A threonine flanked by a leucine and an aspartate lay at the heart of this site on D-galactarate dehydratase from Rhodobacterales. The binder, an antibody Fv, reached that threonine with both its VH and VL chains. All structures and changes in binding described here were computational predictions rather than measurements.

Target sequence: MSSEQLAAVTAVTRAPSPRPAARATPAQLDTTTAEQKAAAAKAPETSEVKLGTTVASLGNPTEGGFWIKTPLVKARGVGRIRNPENGKSAKVDLIPLDAPASGGSQVSLPALQLIGVSLTDLPVIEVFKS

Starting design: VH: QVQLQESGPGLVKPSETLSLTCTVSGFSVSNYPWHWVRQAPGKGLEWLGVILRSGFAVYNTPFTSRLTISVDTSKNQFSLKLSSVTAADTAVYYCARDDYGGIDHWGQGTLVTVSS VL: EIVLTQSPDFQSVTPKEKVTITCRASQSVYKSFHWYQQKPDQSPKLLIKHATTLASGIPSRFSGSGSGTDFTLTINSLEAEDAATYYCQQSLNLPYTFGQGTKLEIK

In silico complex, binder last:
């Protein structure tokens, strides 16, 4: 991935943390822009490699942006998560999680909302590497 | 059999803090999201907030400044504190279990009256 | 916030008749949608989960249909004990939201 490609992807998936100590609604915890949401939801232009499936749970909602912390990767990268129930997907940062795959993955609040997953659910999702 | 029991004072003075506890039996409080829902006399159901399996709480917009939901896993309980109450907070308060979006177990409800 | 609008607000019905209650969501909730029954001075009771699945212990005269934005609760052959207020609820987004309620009375 070129420096220009990495910069473009980082602009899509990264967002600031919400304000500290906020007692917040989901909307207040989501610092991603409408432009970022549209870009992250856009279908990939190139084929991606499926890494597997994982049980998703809400990760730390004070960590902004679109990301998944998952045992399915060993190094940081860029990829996509997909909700097989509704077909929605989102571009995300892939972050290694040092844990057994049976423990599932942690997903950011904006990423779960973008793929139409309730914050109270534990859905099975698909993970792809770009 | 899962049972939920609300407990706490039935009368609270204006400007004070309403405090309720839900005692859960039959299931571990750590395994489900748990909700607080209220119903003013003669009115519909109003969602207040949820505490997620992680211990993180999410609140309805009108209550973000006044509401705290917390969990005590050692007692298998979760609780509600609503500060700065007014007469508009008079309602029956329910604790409830979330099972994949359906609220399948409800406490019996406790009436809290806010009055001088 | 997803708004749920029930219809009718009130219905007076004769025993043994078929009753239909509808609920419309302001945006698609897919099948993240549920129905509750609340009798006077009682807690709500889950009737239908995920739009169409009958909750445990609920009589088969109750059924749910729909997905997306338009949902229906049906009571086949109404019993006197079904006099209650009925609520719809969506679980796609937090905050969870409820419909305003439909009160059924027996003639």
């Amino acid at each position: 991935m070129s420096s220009e490609q990495l910069a473009a992807v980082t602009a899509v998936t990264r967002a600031p943390s919400p304000r500290p100590a906020a007692r917040a609604t989901p909307a207040q915890l989501d610092t991603t822009t409408a432009e970022q949401k549209a870009a992250a939801a856009k279908a990939p232009e190139t084929s991606e490699v499926k890494l597997g499936t994982t049980v998703a749970s809400l990760g730390n909602p004070t960590e902004g942006g679109f990301w998944i912390k998952t045992p399915l990767v060993k190094a940081r990268g860029v990829g996509r998560i997909r909700n097989p129930e509704n077909g929605k997907s989102a571009k995300v940062d892939l972050i290694p999680l040092d844990a057994p795959a049976s423990g599932g993955s942690q997903v950011s609040l904006p990423a779960l909302q973008l793929i139409g997953v309730s914050l109270t659910d534990l859905p099975v999702i698909e993970v792809f590497k770009s | 059999q899962v049972q939920l029991q609300e407990s706490g004072p039935g009368l609270v003075k204006p400007s004070e803090t309403l405090s309720l506890t839900c005692t859960v039996s039959g299931f571990s409080v750590s395994n489900y999201p748990w909700h607080w829902v209220r119903q003013a006399p003669g009115k519909g159901l109003e969602w207040l907030g949820v505490i997620l399996r992680s211990g993180f709480a999410v609140y309805n917009t009108p209550f973000t400044s006044r509401l705290t939901i917390s969990v005590d896993t050692s007692k298998n309980q979760f609780s509600l504190k609503l500060s700065s109450v007014t007469a508009a907070d008079t309602a029956v308060y329910y604790c409830a279990r979330d099972d994949y979006g359906g609220i399948d177990h409800w406490g019996q409800g406790t009436l809290v009256t806010v009055s001088s | 916030e997803i708004v749920l609008t029930q219809s009718p607000d009130f219905q007076s019905v004769t025993p043994k008749e078929k009753v239909t209650i509808t609920c419309r969501a302001s945006q698609s909730v897919y099948k993240s949608f549920h129905w509750y029954q609340q009798k006077p001075d009682q807690s709500p009771k889950l009737l239908i989960k995920h739009a169409t699945t009958l909750a445990s212990g609920i009589p088969s005269r109750f059924s749910g249909s729909g997905s997306g934005t338009d949902f229906t609760l049906t009571i086949n052959s109404l019993e006197a004990e079904d006099a209650a207020t009925y609520y719809c609820q969506q679980s796609l987004n937090l905050p969870y939201t409820f419909g305003q309620g439909t009160k059924l009375e027996i003639k």

Numbering is sequential along each chain, and binder residues are marked VH or VL. At the start, target Thr120 was held by VH Pro33, VH Arg53 and VL Tyr96, while CDR-H2 also rested against target Pro26, Leu29 and Pro61. Each variant was built on and compared with the baseline, the best design up to that point.

## VH Asp98His with VL Leu92Tyr

Together, VH Asp98His and VL Leu92Tyr ranked far worse than the starting design. VH Asp98 in CDR-H3 had grazed target Thr120, and VL Leu92 in CDR-L3 had rested on target Gly116. The variant could not be placed reliably on the target, and the loss could not be assigned to either mutation.

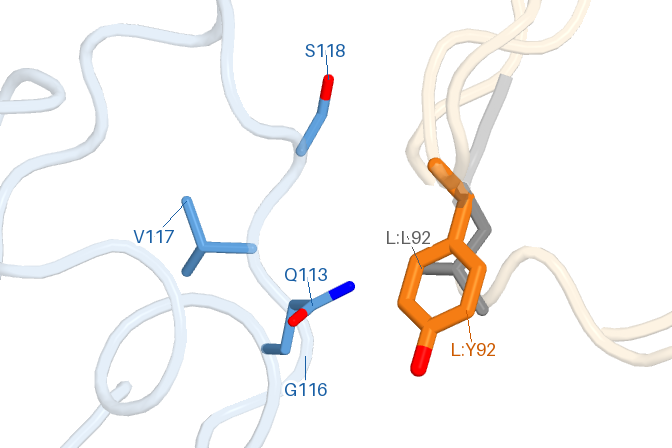
VL Leu92Tyr, with the old side chain in gray, the new one in orange and target Gln113, Gly116, Val117 and Ser118 in blue. The close-ups each come from a single predicted structure, whose polar contacts are dashed; the description keeps to bonds found in a majority of the models.

## VH Tyr100Arg

VH Tyr100Arg gave a large predicted gain and became the baseline. The tyrosine in CDR-H3 had only brushed target Asp121 and Leu122, and arginine made similarly light contact with those two and Thr120. Packing did not explain the gain, but a positive charge near the acidic Asp121 may have helped.

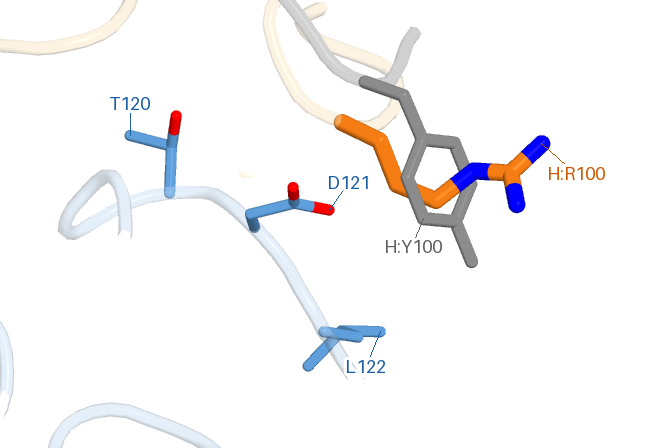
VH Tyr100Arg beside target Thr120, Asp121 and Leu122.

## VH Arg100Phe

VH Arg100Phe scored below the baseline, so arginine stayed. The ring packed against target Asp121 and Leu122, which arginine had only skimmed. Closer contact with a poorer result suggested that charge mattered more here than buried surface.

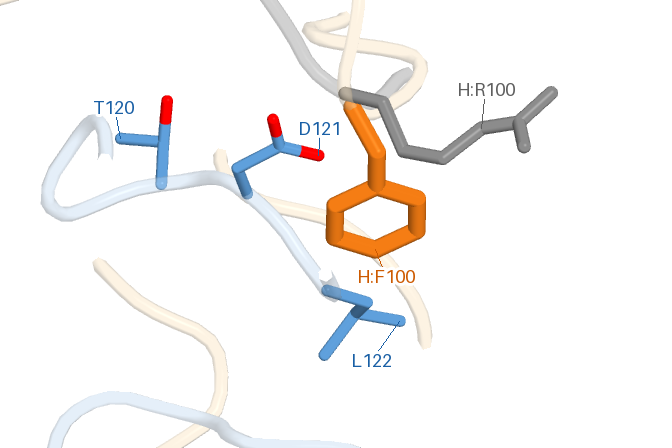
VH Arg100Phe with target Thr120, Asp121 and Leu122.

## VH Asp98Tyr

VH Asp98Tyr was strongly disfavored by the calculation. Aspartate had made only marginal contact with target Thr120, yet with tyrosine no dependable binding geometry emerged. The added bulk or the missing carboxylate may have disturbed CDR-H3.

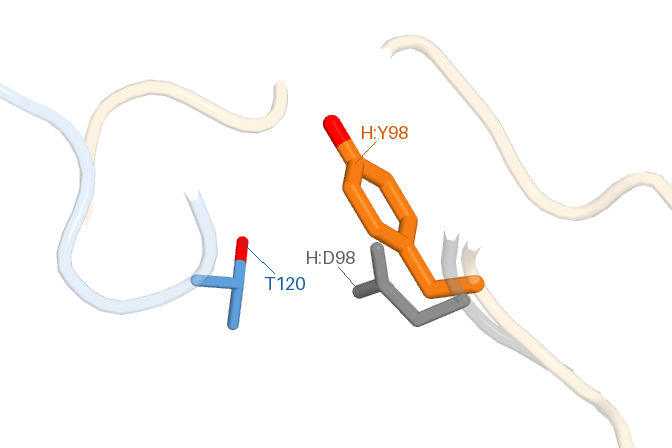
VH Asp98Tyr near target Thr120, with the variant superimposed on the baseline pose.

## VH Asp98Gly

VH Asp98Gly was predicted to weaken binding greatly. Glycine removed the side chain next to target Thr120, and the modelled complex became uncertain. Since glycine cannot crowd its neighbors, the likelier explanation was that aspartate itself contributed something, perhaps support for the loop's shape.

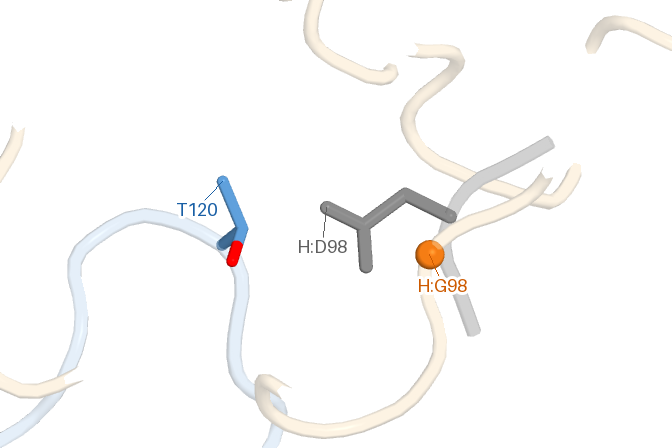
VH Asp98Gly next to target Thr120.

## VH Tyr59His

VH Tyr59His ranked level with the baseline and was not kept. Both residues packed against target Arg23 from CDR-H2, so the smaller ring apparently served as well. VH Arg100 also settled against target Asp121, with no net benefit.

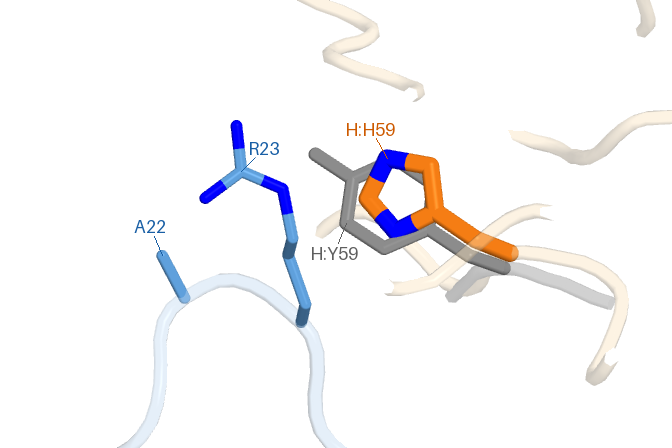
VH Tyr59His beside target Ala22 and Arg23.

## VL Tyr30His

VL Tyr30His left predicted binding about the same, and tyrosine was retained. In CDR-L1 it had lain against target Asn86 and hydrogen-bonded to target Lys88, whereas histidine held no lasting contact. Those interactions seemed to add little, as is common for polar contacts that compete with water.

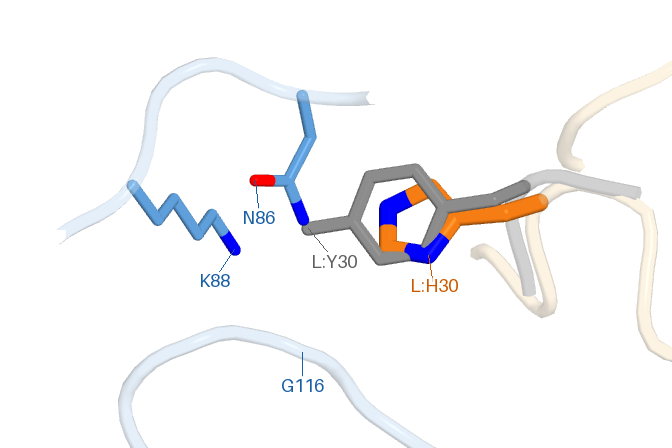
VL Tyr30His with target Asn86, Lys88 and Gly116.

## VL Leu92Asn/Leu94Tyr

VL Leu92Asn/Leu94Tyr brought a large predicted loss. In CDR-L3, VL Leu92 had lightly touched target Gly116, Val117 and Ser118, and VL Leu94 had packed against target Leu119. The variant gave no trustworthy pose. A polar amide and a larger ring may have spoiled a nonpolar fit, but neither mutation was tested alone.

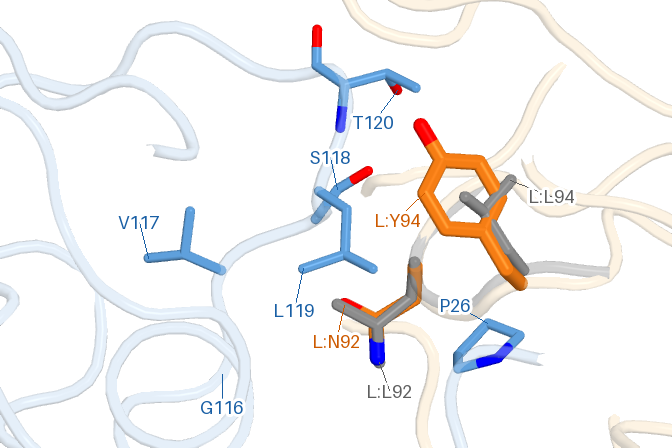
VL Leu92Asn/Leu94Tyr overlaid on the baseline pose, with target Pro26 and Gly116 through Thr120.

## VH Leu52Tyr

With VH Leu52Tyr, the design scored far below the baseline. The CDR-H2 leucine had been just within reach of target Leu58 and Thr120, and no confident placement was found for the variant. There may have been too little room for a long, rigid ring.

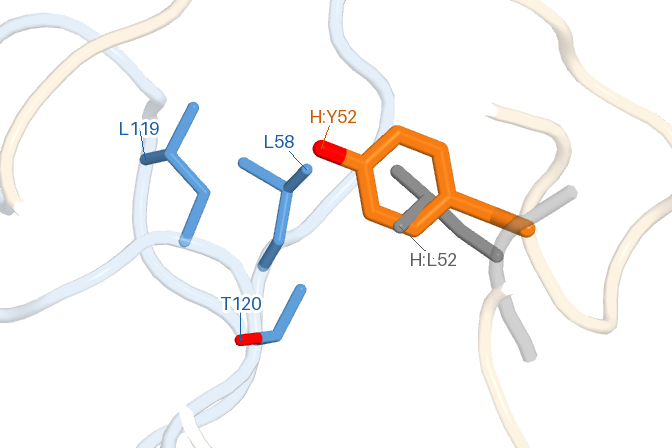
VH Leu52Tyr near target Leu58, Leu119 and Thr120.

## VL Asn93Gln

VL Asn93Gln made no appreciable difference to the ranking and was not carried forward. Neither amide engaged the target steadily from this CDR-L3 position. Elsewhere, VH Phe56 met target Ala24 and VH Tyr59 hydrogen-bonded to the backbone of target Ala22, without evident effect.

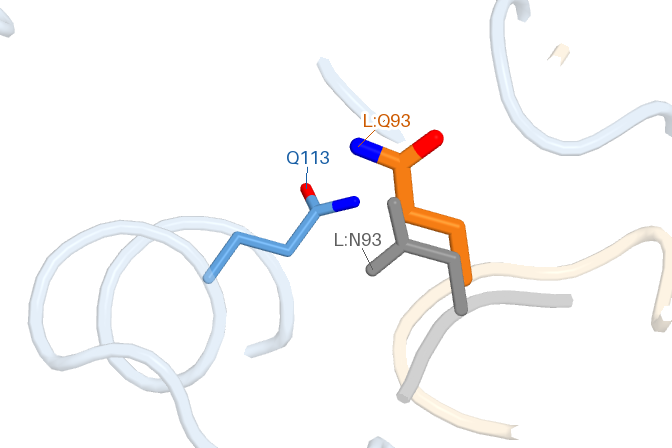
VL Asn93Gln with target Gln113.

## VL Ser32Tyr

VL Ser32Tyr was predicted to strengthen binding and joined the baseline. Serine had made no stable contact from CDR-L1, but tyrosine packed against target Val117, Ser118 and Asp121 and hydrogen-bonded to Asp121. It probably bridged a gap, offering a ring for packing and a hydroxyl suited to the carboxylate. VL Tyr30 also gained contact with target Gly116, while target Ala24 picked up packing from VH Phe56 and a backbone hydrogen bond with VH Tyr59.

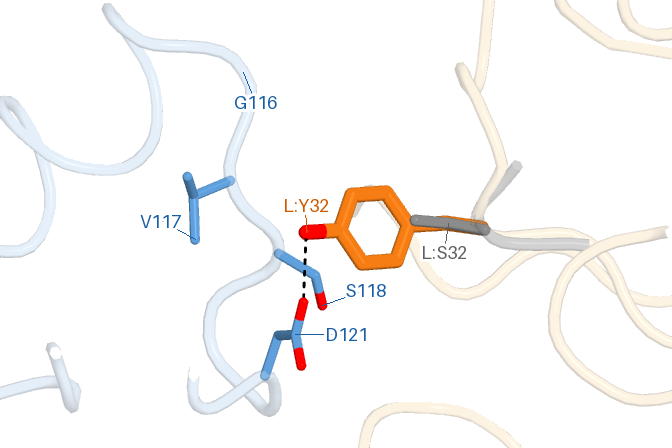
VL Ser32Tyr beside target Gly116, Val117, Ser118 and Asp121.

## VH Asp98Thr

VH Asp98Thr ranked much worse. Aspartate had by now packed against target Thr120, whereas threonine only grazed Thr120 and Leu122. The wider interface shifted too. VH Arg53 left target Leu122 and bonded to the backbone of target Gly103, and VH Phe56 lost target Ala24 and Leu29. New packing by VH Pro33 and VH Leu52 did not compensate. With large, tiny and similarly sized replacements all disfavored, aspartate appeared to have a specific role in organizing the binding surface.

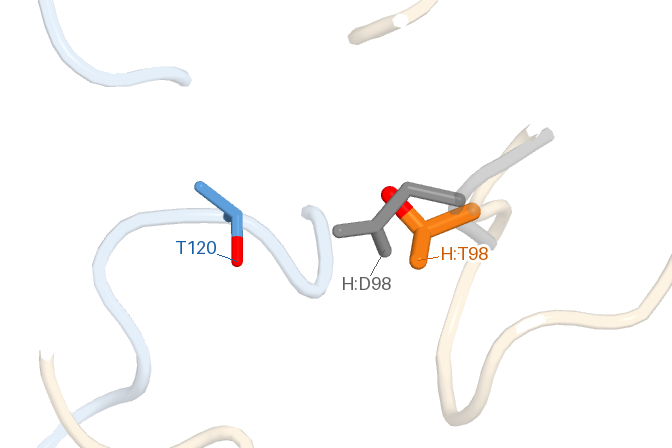
VH Asp98Thr near target Thr120, with the previous binder superimposed on the new pose.

## VH Tyr59Met

VH Tyr59Met scored about even with the baseline, which stayed unchanged. Methionine preserved both the packing against target Arg23 and the backbone-to-backbone hydrogen bond with target Ala24. As with histidine, the result suggested that this position did not need tyrosine in particular.

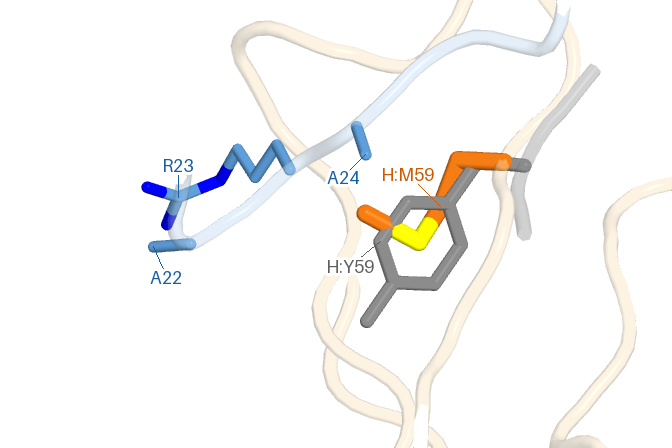
VH Tyr59Met with target Ala22, Arg23 and Ala24.

## VH Gly101Ala

VH Gly101Ala was favored by the calculation and was kept. Glycine had scarcely reached target Thr120, while alanine formed a backbone-to-backbone hydrogen bond with it and packed against target Asp121. The methyl group may have both added contact and stiffened CDR-H3. Nearby, VH Arg100 traded a salt bridge with target Asp121 for packing against target Leu122, and VH Asp98 no longer packed against target Thr120.

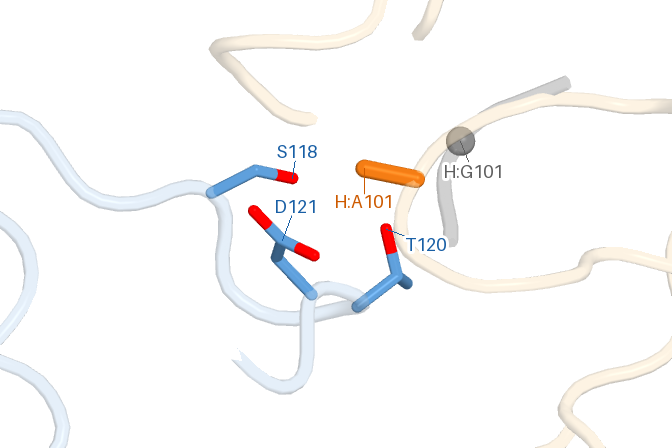
VH Gly101Ala beside target Ser118, Thr120 and Asp121.

## VH Arg100Lys

VH Arg100Lys was neutral in the calculation, and arginine remained. Lysine gave up the packing against target Leu122 and only brushed Thr120 and Asp121, while VH Ala101 gained packing on target Thr120. Both basic residues thus served where aromatic ones had fared worse, consistent with a preference for positive charge.

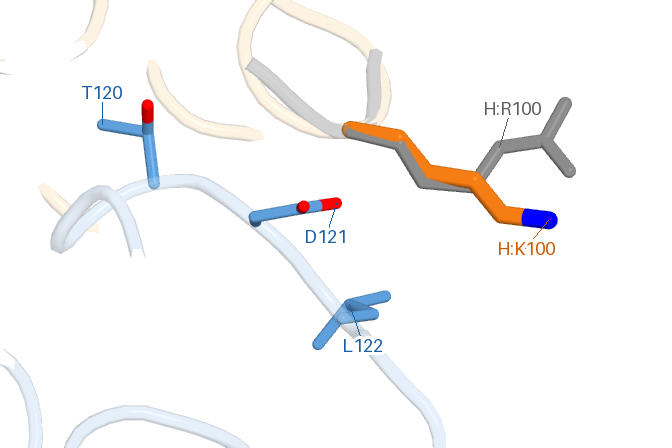
VH Arg100Lys near target Thr120, Asp121 and Leu122.

## VH Val58Phe/Gly102Val

VH Val58Phe/Gly102Val ranked better, and both mutations were carried forward. In CDR-H2, VH Val58 had contacted only target Pro26, whereas phenylalanine spanned the nonpolar patch of Pro26, Leu29, Leu58 and Leu109. VH position 102 made no steady target contact before or after. At target Thr120, VH Ala101 exchanged its backbone hydrogen bond for packing, and VH Pro33 lost its packing. Fuller coverage of the patch was a plausible cause of the gain, but the two mutations were never separated.

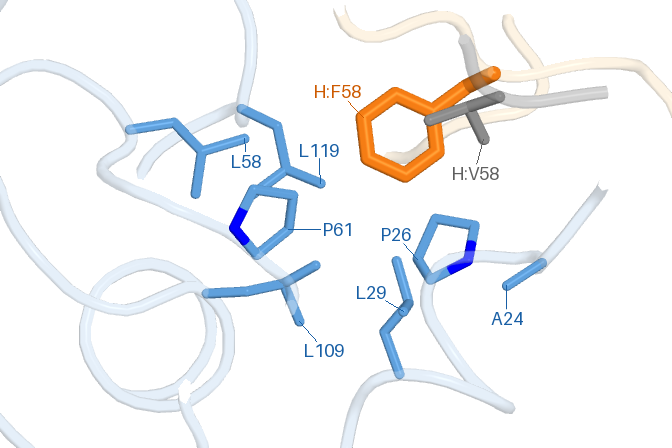
VH Val58Phe among target Pro26, Leu29, Leu58, Leu109 and their neighbors.

## The resulting design

The best design combined VH Val58Phe/Tyr100Arg/Gly101Ala/Gly102Val with VL Ser32Tyr. It ranked far better than the start, and its interface was predicted with confidence.

Final sequence: VH: QVQLQESGPGLVKPSETLSLTCTVSGFSVSNYPWHWVRQAPGKGLEWLGVILRSGFAFYNTPFTSRLTISVDTSKNQFSLKLSSVTAADTAVYYCARDDRAVIDHWGQGTLVTVSS VL: EIVLTQSPDFQSVTPKEKVTITCRASQSVYKYFHWYQQKPDQSPKLLIKHATTLASGIPSRFSGSGSGTDFTLTINSLEAEDAATYYCQQSLNLPYTFGQGTKLEIK

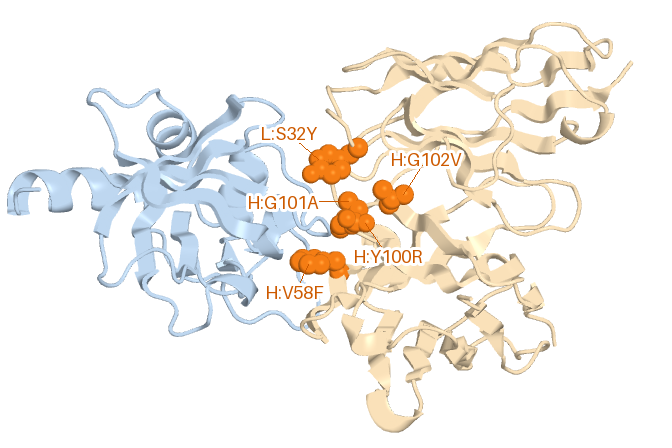
The whole final complex, with the target in pale blue, the binder in pale orange and side chains that differ from the start as orange spheres.

The predictions favored a binder that enclosed the target loop from Gly116 to Leu122 with both chains. Around target Asp121, that meant a basic residue at VH 100, alanine over glycine at VH 101 and tyrosine at VL 32. In the final model, VL Lys31 added salt bridges to target Glu85 and Asp121, VL Ser91 and VL Tyr96 hydrogen-bonded to target Ser118 and Thr120 respectively, and VH Arg53 lay against target Leu122. The nonpolar patch around target Leu29 was covered by phenylalanines at VH 56 and 58, the latter favored together with VH Val102. Target Arg23 was held by VH Tyr59 and hydrogen bonds from the VH framework.

VH 59, VL 30 and VL 93 tolerated the mutations tried. The calculations argued against replacing VH Asp98, putting tyrosine at VH 52 or an aromatic ring at VH 100, and exchanging VL Leu92 and VL Leu94 together, even though several of these residues touched the target only lightly.